Researcher: How does an antibody grip a surface where greasy side chains lie among charges of both signs? The target is a bacterial 1,4-alpha-glucan branching enzyme, possibly just one domain.

Target sequence: MAEGKTTVDHDAIRKWVESRGGSPSRVKGTGGKSDAGLLRVDFGPAEEGLEKISWTEFFETFERNKLAFLYQDEDDSRFNKLIRRDGK

Starting Fv: VH: QVQLQQSGPRLVRPSQTLSLTCAISGDSVSNNQYFWSWIRQSPSRGLEWLGRTLVGSSTRNDYAVSVKSRITVNPDTSRNQFTLQLNSVTPEDTALYYCARSPAVNGPVGFAYWGQGTLVTVSS VL: QSALTQPASVSGSPGQSITISCTGTSSEMGPYSAVSWYQQHPDKAPKVLLYDIVRRASGVSSRFSGSKSGNTASLTISGLQAEDQADYHCSSDIDGLAIVFGGGTKLTVL

Modelled complex:
């Protein structure tokens, strides 16, 4: 019950985030030629230091770095973390 | 505005349980946007995160591997506080113990609010 | 979990810039890891300076800046002042499950 769920399914991640009013973002000043930088989810209102990116950019970097999405699948929870795929 | 006030004994005998309390004002321990953590500091190991609790629809606890077998962090919503229990202490557990708050989501800062610290000595 | 690696001490003169490094393994400091920096004066709790590698906490001078390349994060303090003399700690979030701190760096302003 207290443990989070982990997924790599892009549609599941997008739906979970969007249903809670979130959008894909990155930390400003990170990122470069080969990825979008330090990925975040921004649950508005606008947060200084984050900038919105597309889901396409988000998932390209997500896959390049072999990440997984840790989240609580409860209606009021916005807890999420990006972790390494197959990390412990 | 948010304040964390620690209490608990400063001397604990080896093999006993170290228990500390962190009382919260200006926020609620059940605020599901924040983790409530225990962190300790010693000359030999520096700052060491021990564990945290997140209270929401259900409670999530995360513990450092080094203490996972001995630690419990318990929220108490009725008293608006959370506690550290560390079992089977040894002199290596002697440290300055802090409680601290950190965001569970995209919050403004890392550990921005800290308790005042409690120096706990484990000795006979 | 081992501590992130920081130099034990650094020094600089007033007005100079200095950089403090923080290095971990790829599991501790990969591209998805966020790094925070704390300043600690004697007998005080740590004070957050930066989080998410580059974001300054409220009220923190723009003289403090952060960066990360590979498994190494850096705190740069420009225009050193006497009050910058303190201990500096880094931390990283490991796989959303744990926090690890660096061993700490004593900064002396000469």
């Amino acid at each position: 019950m207290a443990e989070g769920k982990t997924t790599v399914d892009h549609d599941a991640i997008r739906k979970w985030v969007e249903s809670r009013g979130g959008s894909p973002s990155r930390v400003k000043g990170t990122g470069g030629k080969s990825d979008a930088g330090l990925l975040r989810v921004d649950f508005g209102p606008a947060e200084e230091g984050l900038e919105k990116i597309s889901w396409t950019e988000f998932f390209e970097t997500f896959e390049r770095n072999k990440l997984a999405f840790l989240y609580q699948d409860e209606d009021d929870s916005r807890f999420n973390k990006l972790i390494r795929r197959d990390g412990k | 505005q948010v304040q964390l006030q620690q209490s608990g004994p400063r001397l604990v005998r080896p093999s006993q349980t170290l228990s500390l309390t962190c009382a919260i004002s200006g926020d609620s321990v059940s605020n599901n946007q924040y983790f409530w953590s225990w962190i300790r500091q010693s000359p030999s190991r520096g700052l060491e995160w021990l564990g945290r609790t997140l209270v929401g629809s259900s409670t999530r606890n995360d513990y450092a591997v080094s203490v996972k077998s001995r630690i419990t962090v318990n929220p108490d919503t009725s008293r608006n506080q959370f506690t550290l229990q560390l079992n089977s202490v040894t002199p290596e557990d002697t440290a300055l113990y802090y409680c601290a708050r950190s965001p569970a989501v995209n919050g403004p800062v890392g550990f921005a609010y800290w308790g005042q610290g409690t120096l706990v000595t484990v000795s006979s | 979990q081992s501590a992130l690696t920081q130099p034990a001490s650094v020094s600089g003169s007033p007005g100079q810039s200095i950089t403090i490094s923080c290095t971990g393994t790829s599991s501790e400091m990969g591209p998805y890891s966020a790094v925070s920096w704390y300043q600690q004066h004697p007998d005080k709790a740590p004070k957050v300076l930066l989080y998410d590698i580059v974001r300054r906490a409220s009220g923190v001078s723009s003289r403090f800046s952060g960066s990360k390349s590979g498994n190494t994060a850096s705190l740069t303090i420009s225009g050193l002042q006497a009050e910058d003399q303190a201990d500096y700690h880094c931390s990283s979030d490991i796989d959303g499950l744990a926090i690890v701190f660096g061993g700490g760096t004593k900064l002396t302003v000469l």

Modeller: All structures and binding effects here are computed, not measured, and may be mistaken. Numbering runs sequentially along each chain; binder positions are marked VH or VL, and other residues are the target's.

Researcher: VL D52 touches V27 and salt-bridges R40. Does D to W at position 52 affect binding at all?

Modeller: Yes, it weakens predicted binding. Tryptophan reaches V27, E47, G49 and L50, but loses the bridge and apparently crowds VL R55 away from E48 and L50.

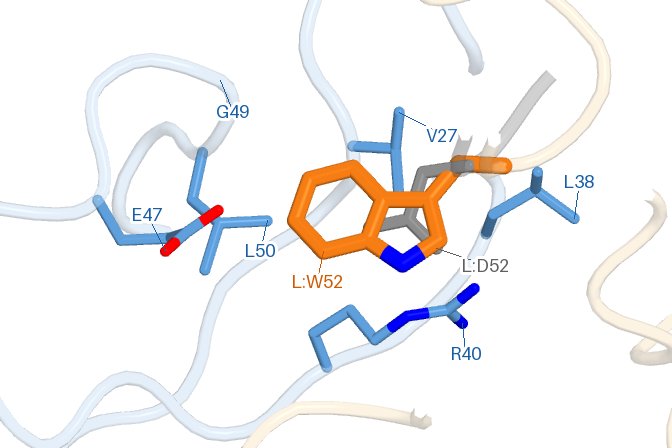
VL D to W at position 52 near V27 and R40, with the old side chain gray, the new orange and target residues blue. In every panel, a dashed line is a polar contact in that particular model; the discussion ignores those that don't recur across predictions.

Researcher: Predict complex formation with VH F to Y at position 35 and R to Y at 60, both F79 contacts, plus VL D to S at 52, R40's partner.

Modeller: It is predicted to be strongly disfavoured, with no reliable pose. Removing the aspartate may contribute.

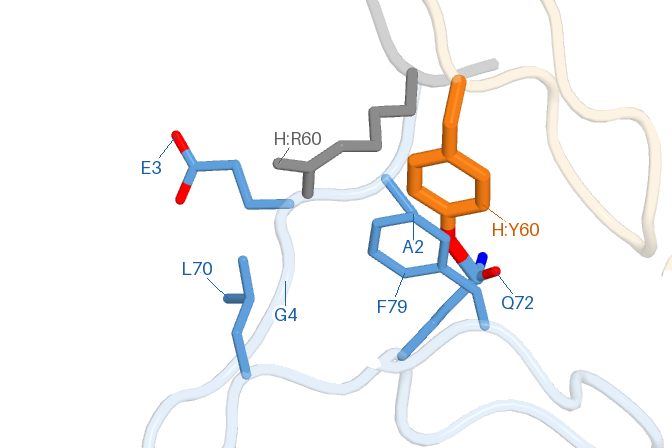
VH R to Y at position 60 near E3 and F79.

Researcher: VH A104 grazes F79, VL P31 grazes L38, and VL R55 salt-bridges E47. Say whether VH A to K at position 104, with VL P to L at 31 and R to Y at 55, hurts or helps.

Modeller: It hurts predicted binding badly. The geometry is too uncertain to show why.

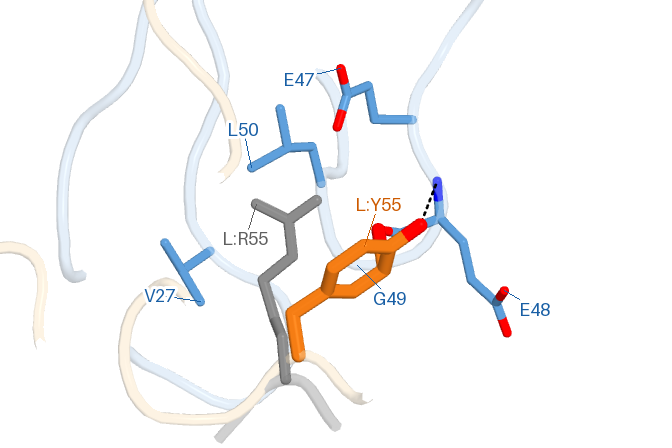
VL R to Y at position 55 near V27 and E47.

Researcher: Do VL Y to D at position 32, R to Q at 55 and D to N at 95 change anything? The originals contact L67, E47 and R84, respectively.

Modeller: Yes, modelled binding weakens. No dependable pose emerges, though aspartate plausibly suits nonpolar L67 poorly.

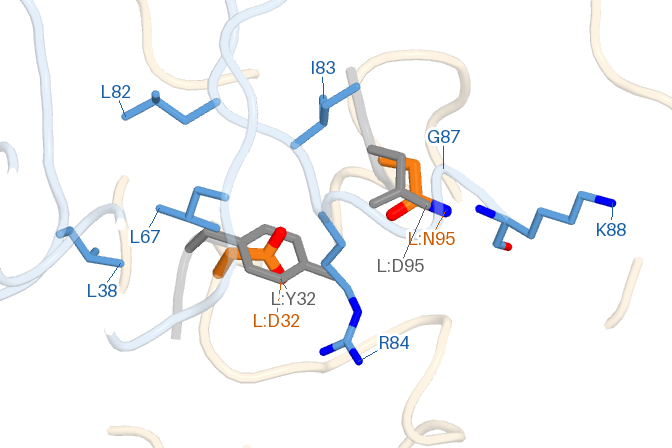
VL Y to D at position 32 and D to N at 95 near L67 and R84.

Researcher: Predict the effect of VH A to T at position 104, with VL P to Y at 31 and R to K at 55. Alanine skims F79, proline skims L38, and arginine holds V27 and E47 through L50.

Modeller: The complex is predicted to be disfavoured. Threonine meets F79 and tyrosine meets G37, L38 and N65. Lysine keeps the E47 bridge but loses V27, E48 and L50, which may outweigh those gains.

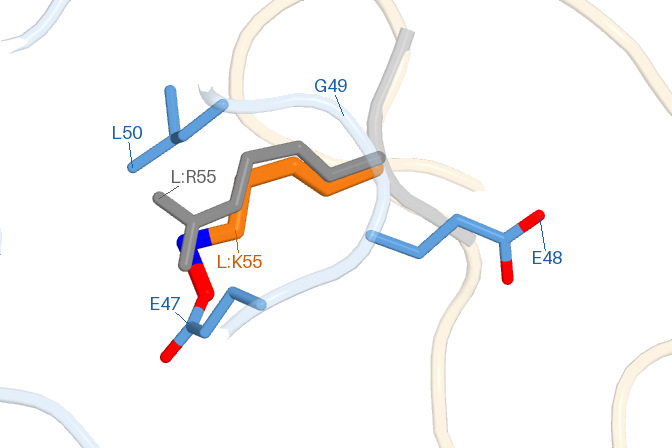
VL R to K at position 55 near E47 and G49, with the old binder overlaid on the new pose.

Researcher: VL A34 skims R40. Does A to Y at position 34 hurt or help?

Modeller: It hurts predicted binding. The geometry is unresolved, but tyrosine may lack room.

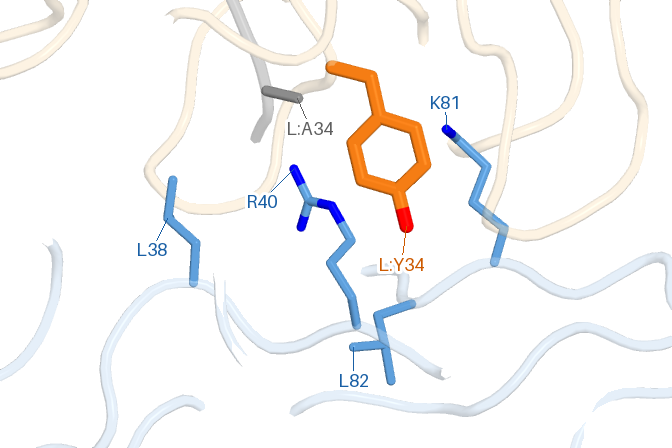
VL A to Y at position 34 near L38 and R40.

Researcher: Do VL I to V at position 53, I to T at 94 and G to D at 96 do anything? The first brushes L38, the second lacks steady contact, and the third skims L70 and K81.

Modeller: Yes, they strengthen predicted binding, making this variant the running best. VL V53 settles against L38, and VL L97 gains L70 and K81, although VL T94 only grazes K81 and VL D96 has no steady partner. The loops may simply seat better.

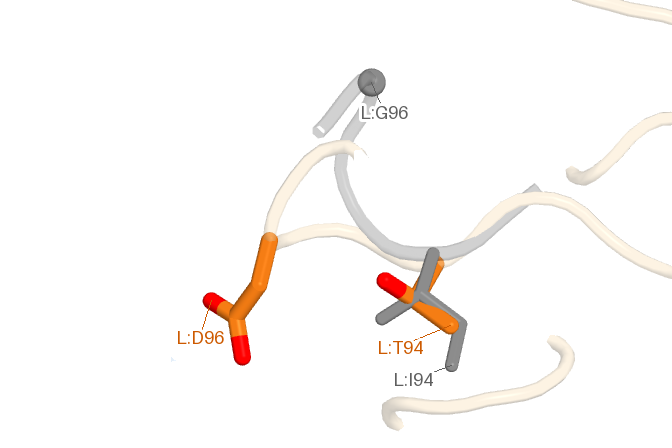
VL G to D at position 96 and I to T at 94, with the old binder overlaid on the new pose and no target residue close enough to draw.

Researcher: VL Y32 now hydrogen-bonds G37's backbone and touches L38, L39, N65 and L67. What is the forecast for Y to I at position 32?

Modeller: Complex formation is predicted to be favoured, and the substitution joins the running best. Isoleucine meets L67 and L82, while VL D95 gains a hydrogen bond to R84's backbone. A compact hydrophobe probably fits these leucines better.

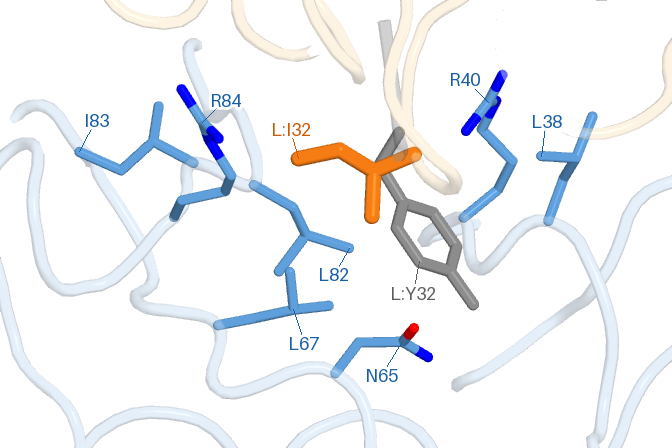
VL Y to I at position 32 near L67 and L82.

Researcher: Does VH L to S at position 54, with VL P to A at 31 and I to L at 32, hurt or help? The originals touch F79, N65 and that leucine pair, respectively.

Modeller: It is expected to hurt. VL L32 keeps both leucines, but serine leaves F79 and alanine leaves N65, suggesting a cost in packing.

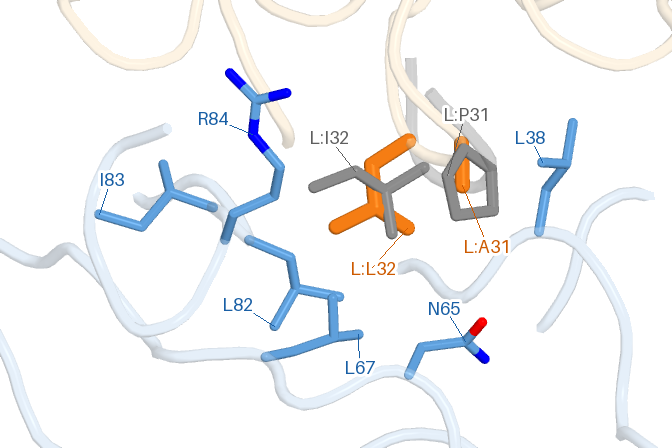
VL I to L at position 32 and P to A at 31 near N65 and L67.

Researcher: Do VH S to K at position 57 and S to Y at 58, with VL L to D at 97, affect binding? Both serines hydrogen-bond E74; the leucine covers L70 and K81.

Modeller: Yes, computed binding weakens. Aspartate salt-bridges K81, but the leucine's packing and a side-chain bond to E74 disappear, and VL D95 loses I83. Those losses probably outweigh the bridge.

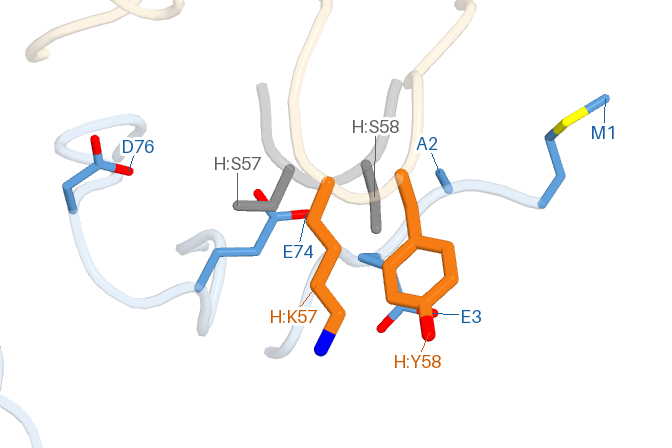
VH S to K at position 57 and S to Y at 58 near A2 and E74.

Researcher: VH Q33 grazes R78, VH F111 lacks steady contact, and VL D95 salt-bridges R84. Predict the outcome of VH Q to H at position 33 and F to L at 111, with VL D to N at 95.

Modeller: The complex is predicted to be favoured, and all three enter the running best. Histidine rests against R78; asparagine gives up the bridge but keeps its packing and the bond to R84's backbone. That charge seems dispensable, though no substitution earns individual credit.

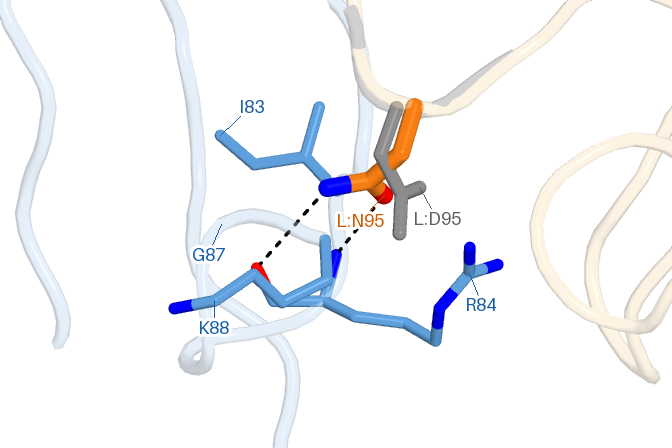
VL D to N at position 95 near I83 and R84.

Researcher: VH F35 and R60 touch F79, while VL R55 holds E47 and E48's backbone. Do VH F to A at position 35 and R to K at 60, with VL R to L at 55, hurt or help?

Modeller: They hurt predicted binding badly. Lysine retains F79, but alanine loses it. Leucine keeps V27 and G49 without the polar bonds, so two patches probably suffer together.

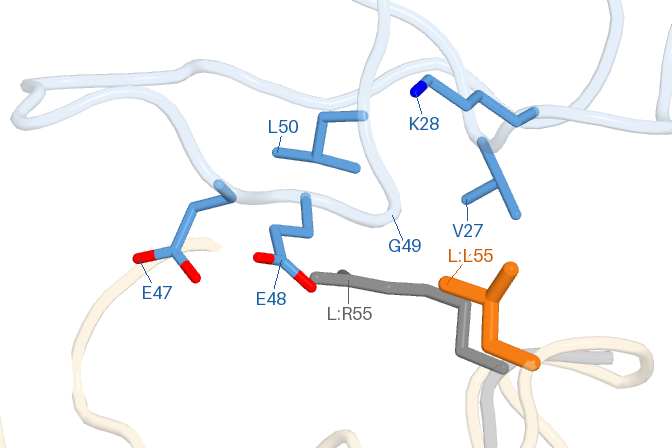
VL R to L at position 55 near V27 and E47.

Researcher: VH N32 hydrogen-bonds D76, VH N106 bonds V41 and N80, and VL S27 brushes R84. Do VH N to D at positions 32 and 106, plus VL S to D at 27, matter?

Modeller: Yes, modelled binding weakens severely. Those hydrogen bonds vanish, and VH D106, despite bonding F43's backbone, lies near D42, which likely repels it.

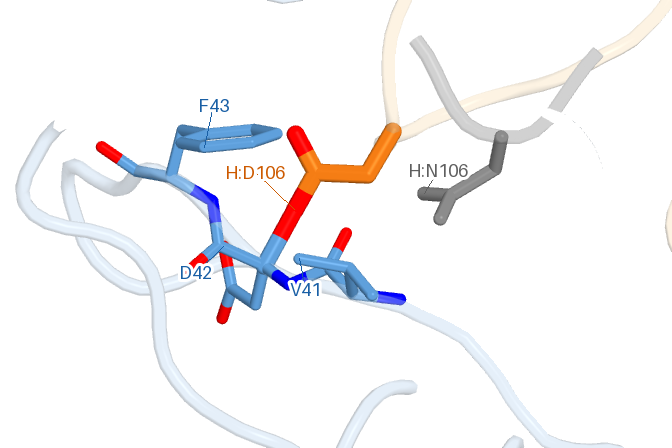
VH N to D at position 106 near D42, with the old binder overlaid on the new pose.

Researcher: What do you predict for VH L to V at position 54 and S to K at 57, with VL N to E at 95? The originals contact F79, D75 and R84, respectively.

Modeller: The complex is predicted to be heavily disfavoured, despite new salt bridges to D75 and R84. Valine misses F79 and VH S58 loses a bond to E74, which may explain it.

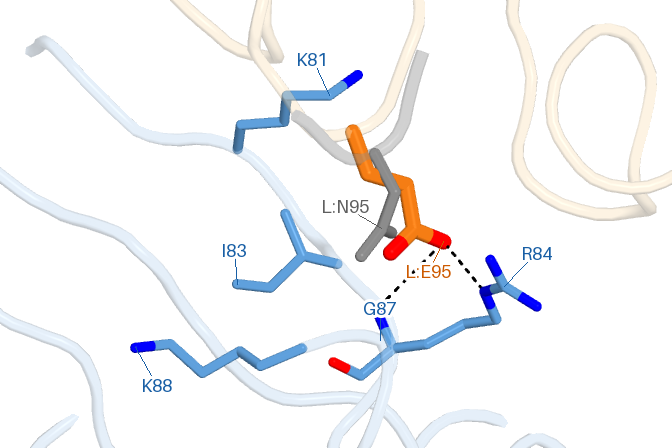
VL N to E at position 95 near I83 and R84.

Researcher: Do VH R to M at position 60, V to I at 105 and P to N at 108 hurt or help? Arginine contacts E3's backbone and F79, valine touches F43 and R78, and proline skims K81.

Modeller: Neither; predicted binding is about unchanged, so the running best stays. Methionine and isoleucine preserve the packing, which may matter more than the lost E3 bond; asparagine finds no steady partner.

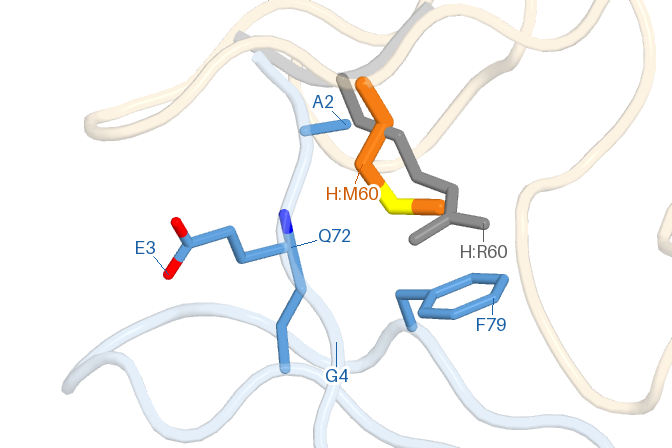
VH R to M at position 60 near E3 and F79.

Researcher: Do VH R to F at position 60 and N to A at 106, with VL D to M at 52, alter binding? Their current partners include F79, N80 and R40, respectively.

Modeller: Yes, computed binding weakens greatly. No trustworthy pose results, but removing two polar side chains around R40 is a plausible cause.

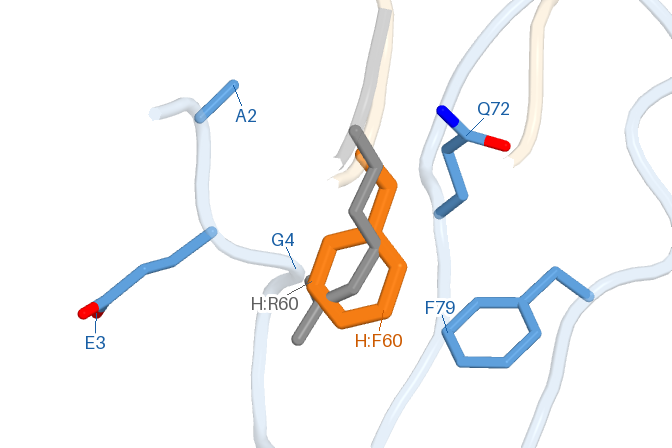
VH R to F at position 60 near Q72 and F79.

Researcher: VH V105 touches F43 and R78, VL A34 skims R40, and VL N95 holds I83 and R84. Predict the effect of VH V to R at position 105, with VL A to P at 34 and N to D at 95.

Modeller: Complex formation is predicted to be sharply disfavoured. Arginine trades its position's packing for a bridge to E47, while the other two keep their contacts. That trade, or strain from proline, may be responsible.

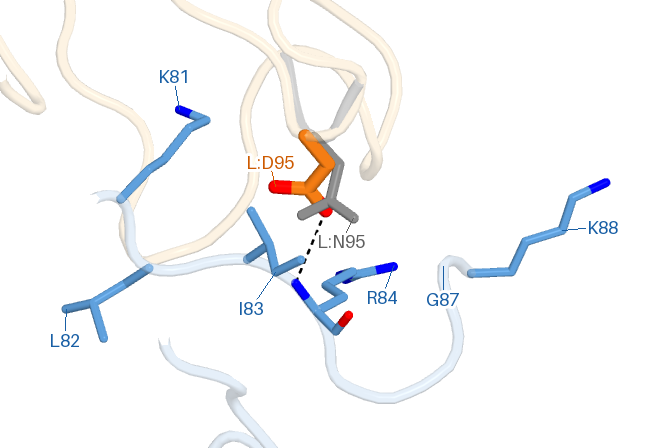
VL N to D at position 95 near I83 and R84.

Researcher: Which design ranks best overall?

Modeller: The one carrying VH H33 and L111 with VL I32, V53, T94, N95 and D96. Its modelled interface is confident, and its predicted binding is far better than the start's.

Final Fv: VH: QVQLQQSGPRLVRPSQTLSLTCAISGDSVSNNHYFWSWIRQSPSRGLEWLGRTLVGSSTRNDYAVSVKSRITVNPDTSRNQFTLQLNSVTPEDTALYYCARSPAVNGPVGLAYWGQGTLVTVSS VL: QSALTQPASVSGSPGQSITISCTGTSSEMGPISAVSWYQQHPDKAPKVLLYDVVRRASGVSSRFSGSKSGNTASLTISGLQAEDQADYHCSSDTNDLAIVFGGGTKLTVL

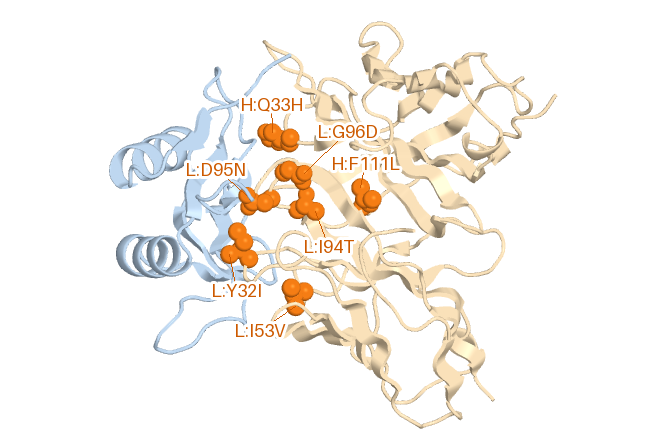
The final complex, with the target pale blue, the binder pale orange and side chains differing from the start as orange spheres.

Researcher: What does this target want from a binder?

Modeller: The predictions favour nonpolar cover: VH F35 and L54 on F79, a branched hydrophobe at VH 105 against F43 and R78, VL I32 against L67 and L82, and VL L97 on L70. They also favour well-placed polar partners: VL D52 for R40, VL R55 for E47, and neutral asparagines at VH 106 and VL 95 for the target's backbone.

They argue against bulk at VL 34 and 52, an acid near D42, and sacrificing packing for new salt bridges. Most substitutions come in groups, so the evidence is clearest at VL 32, 34 and 52.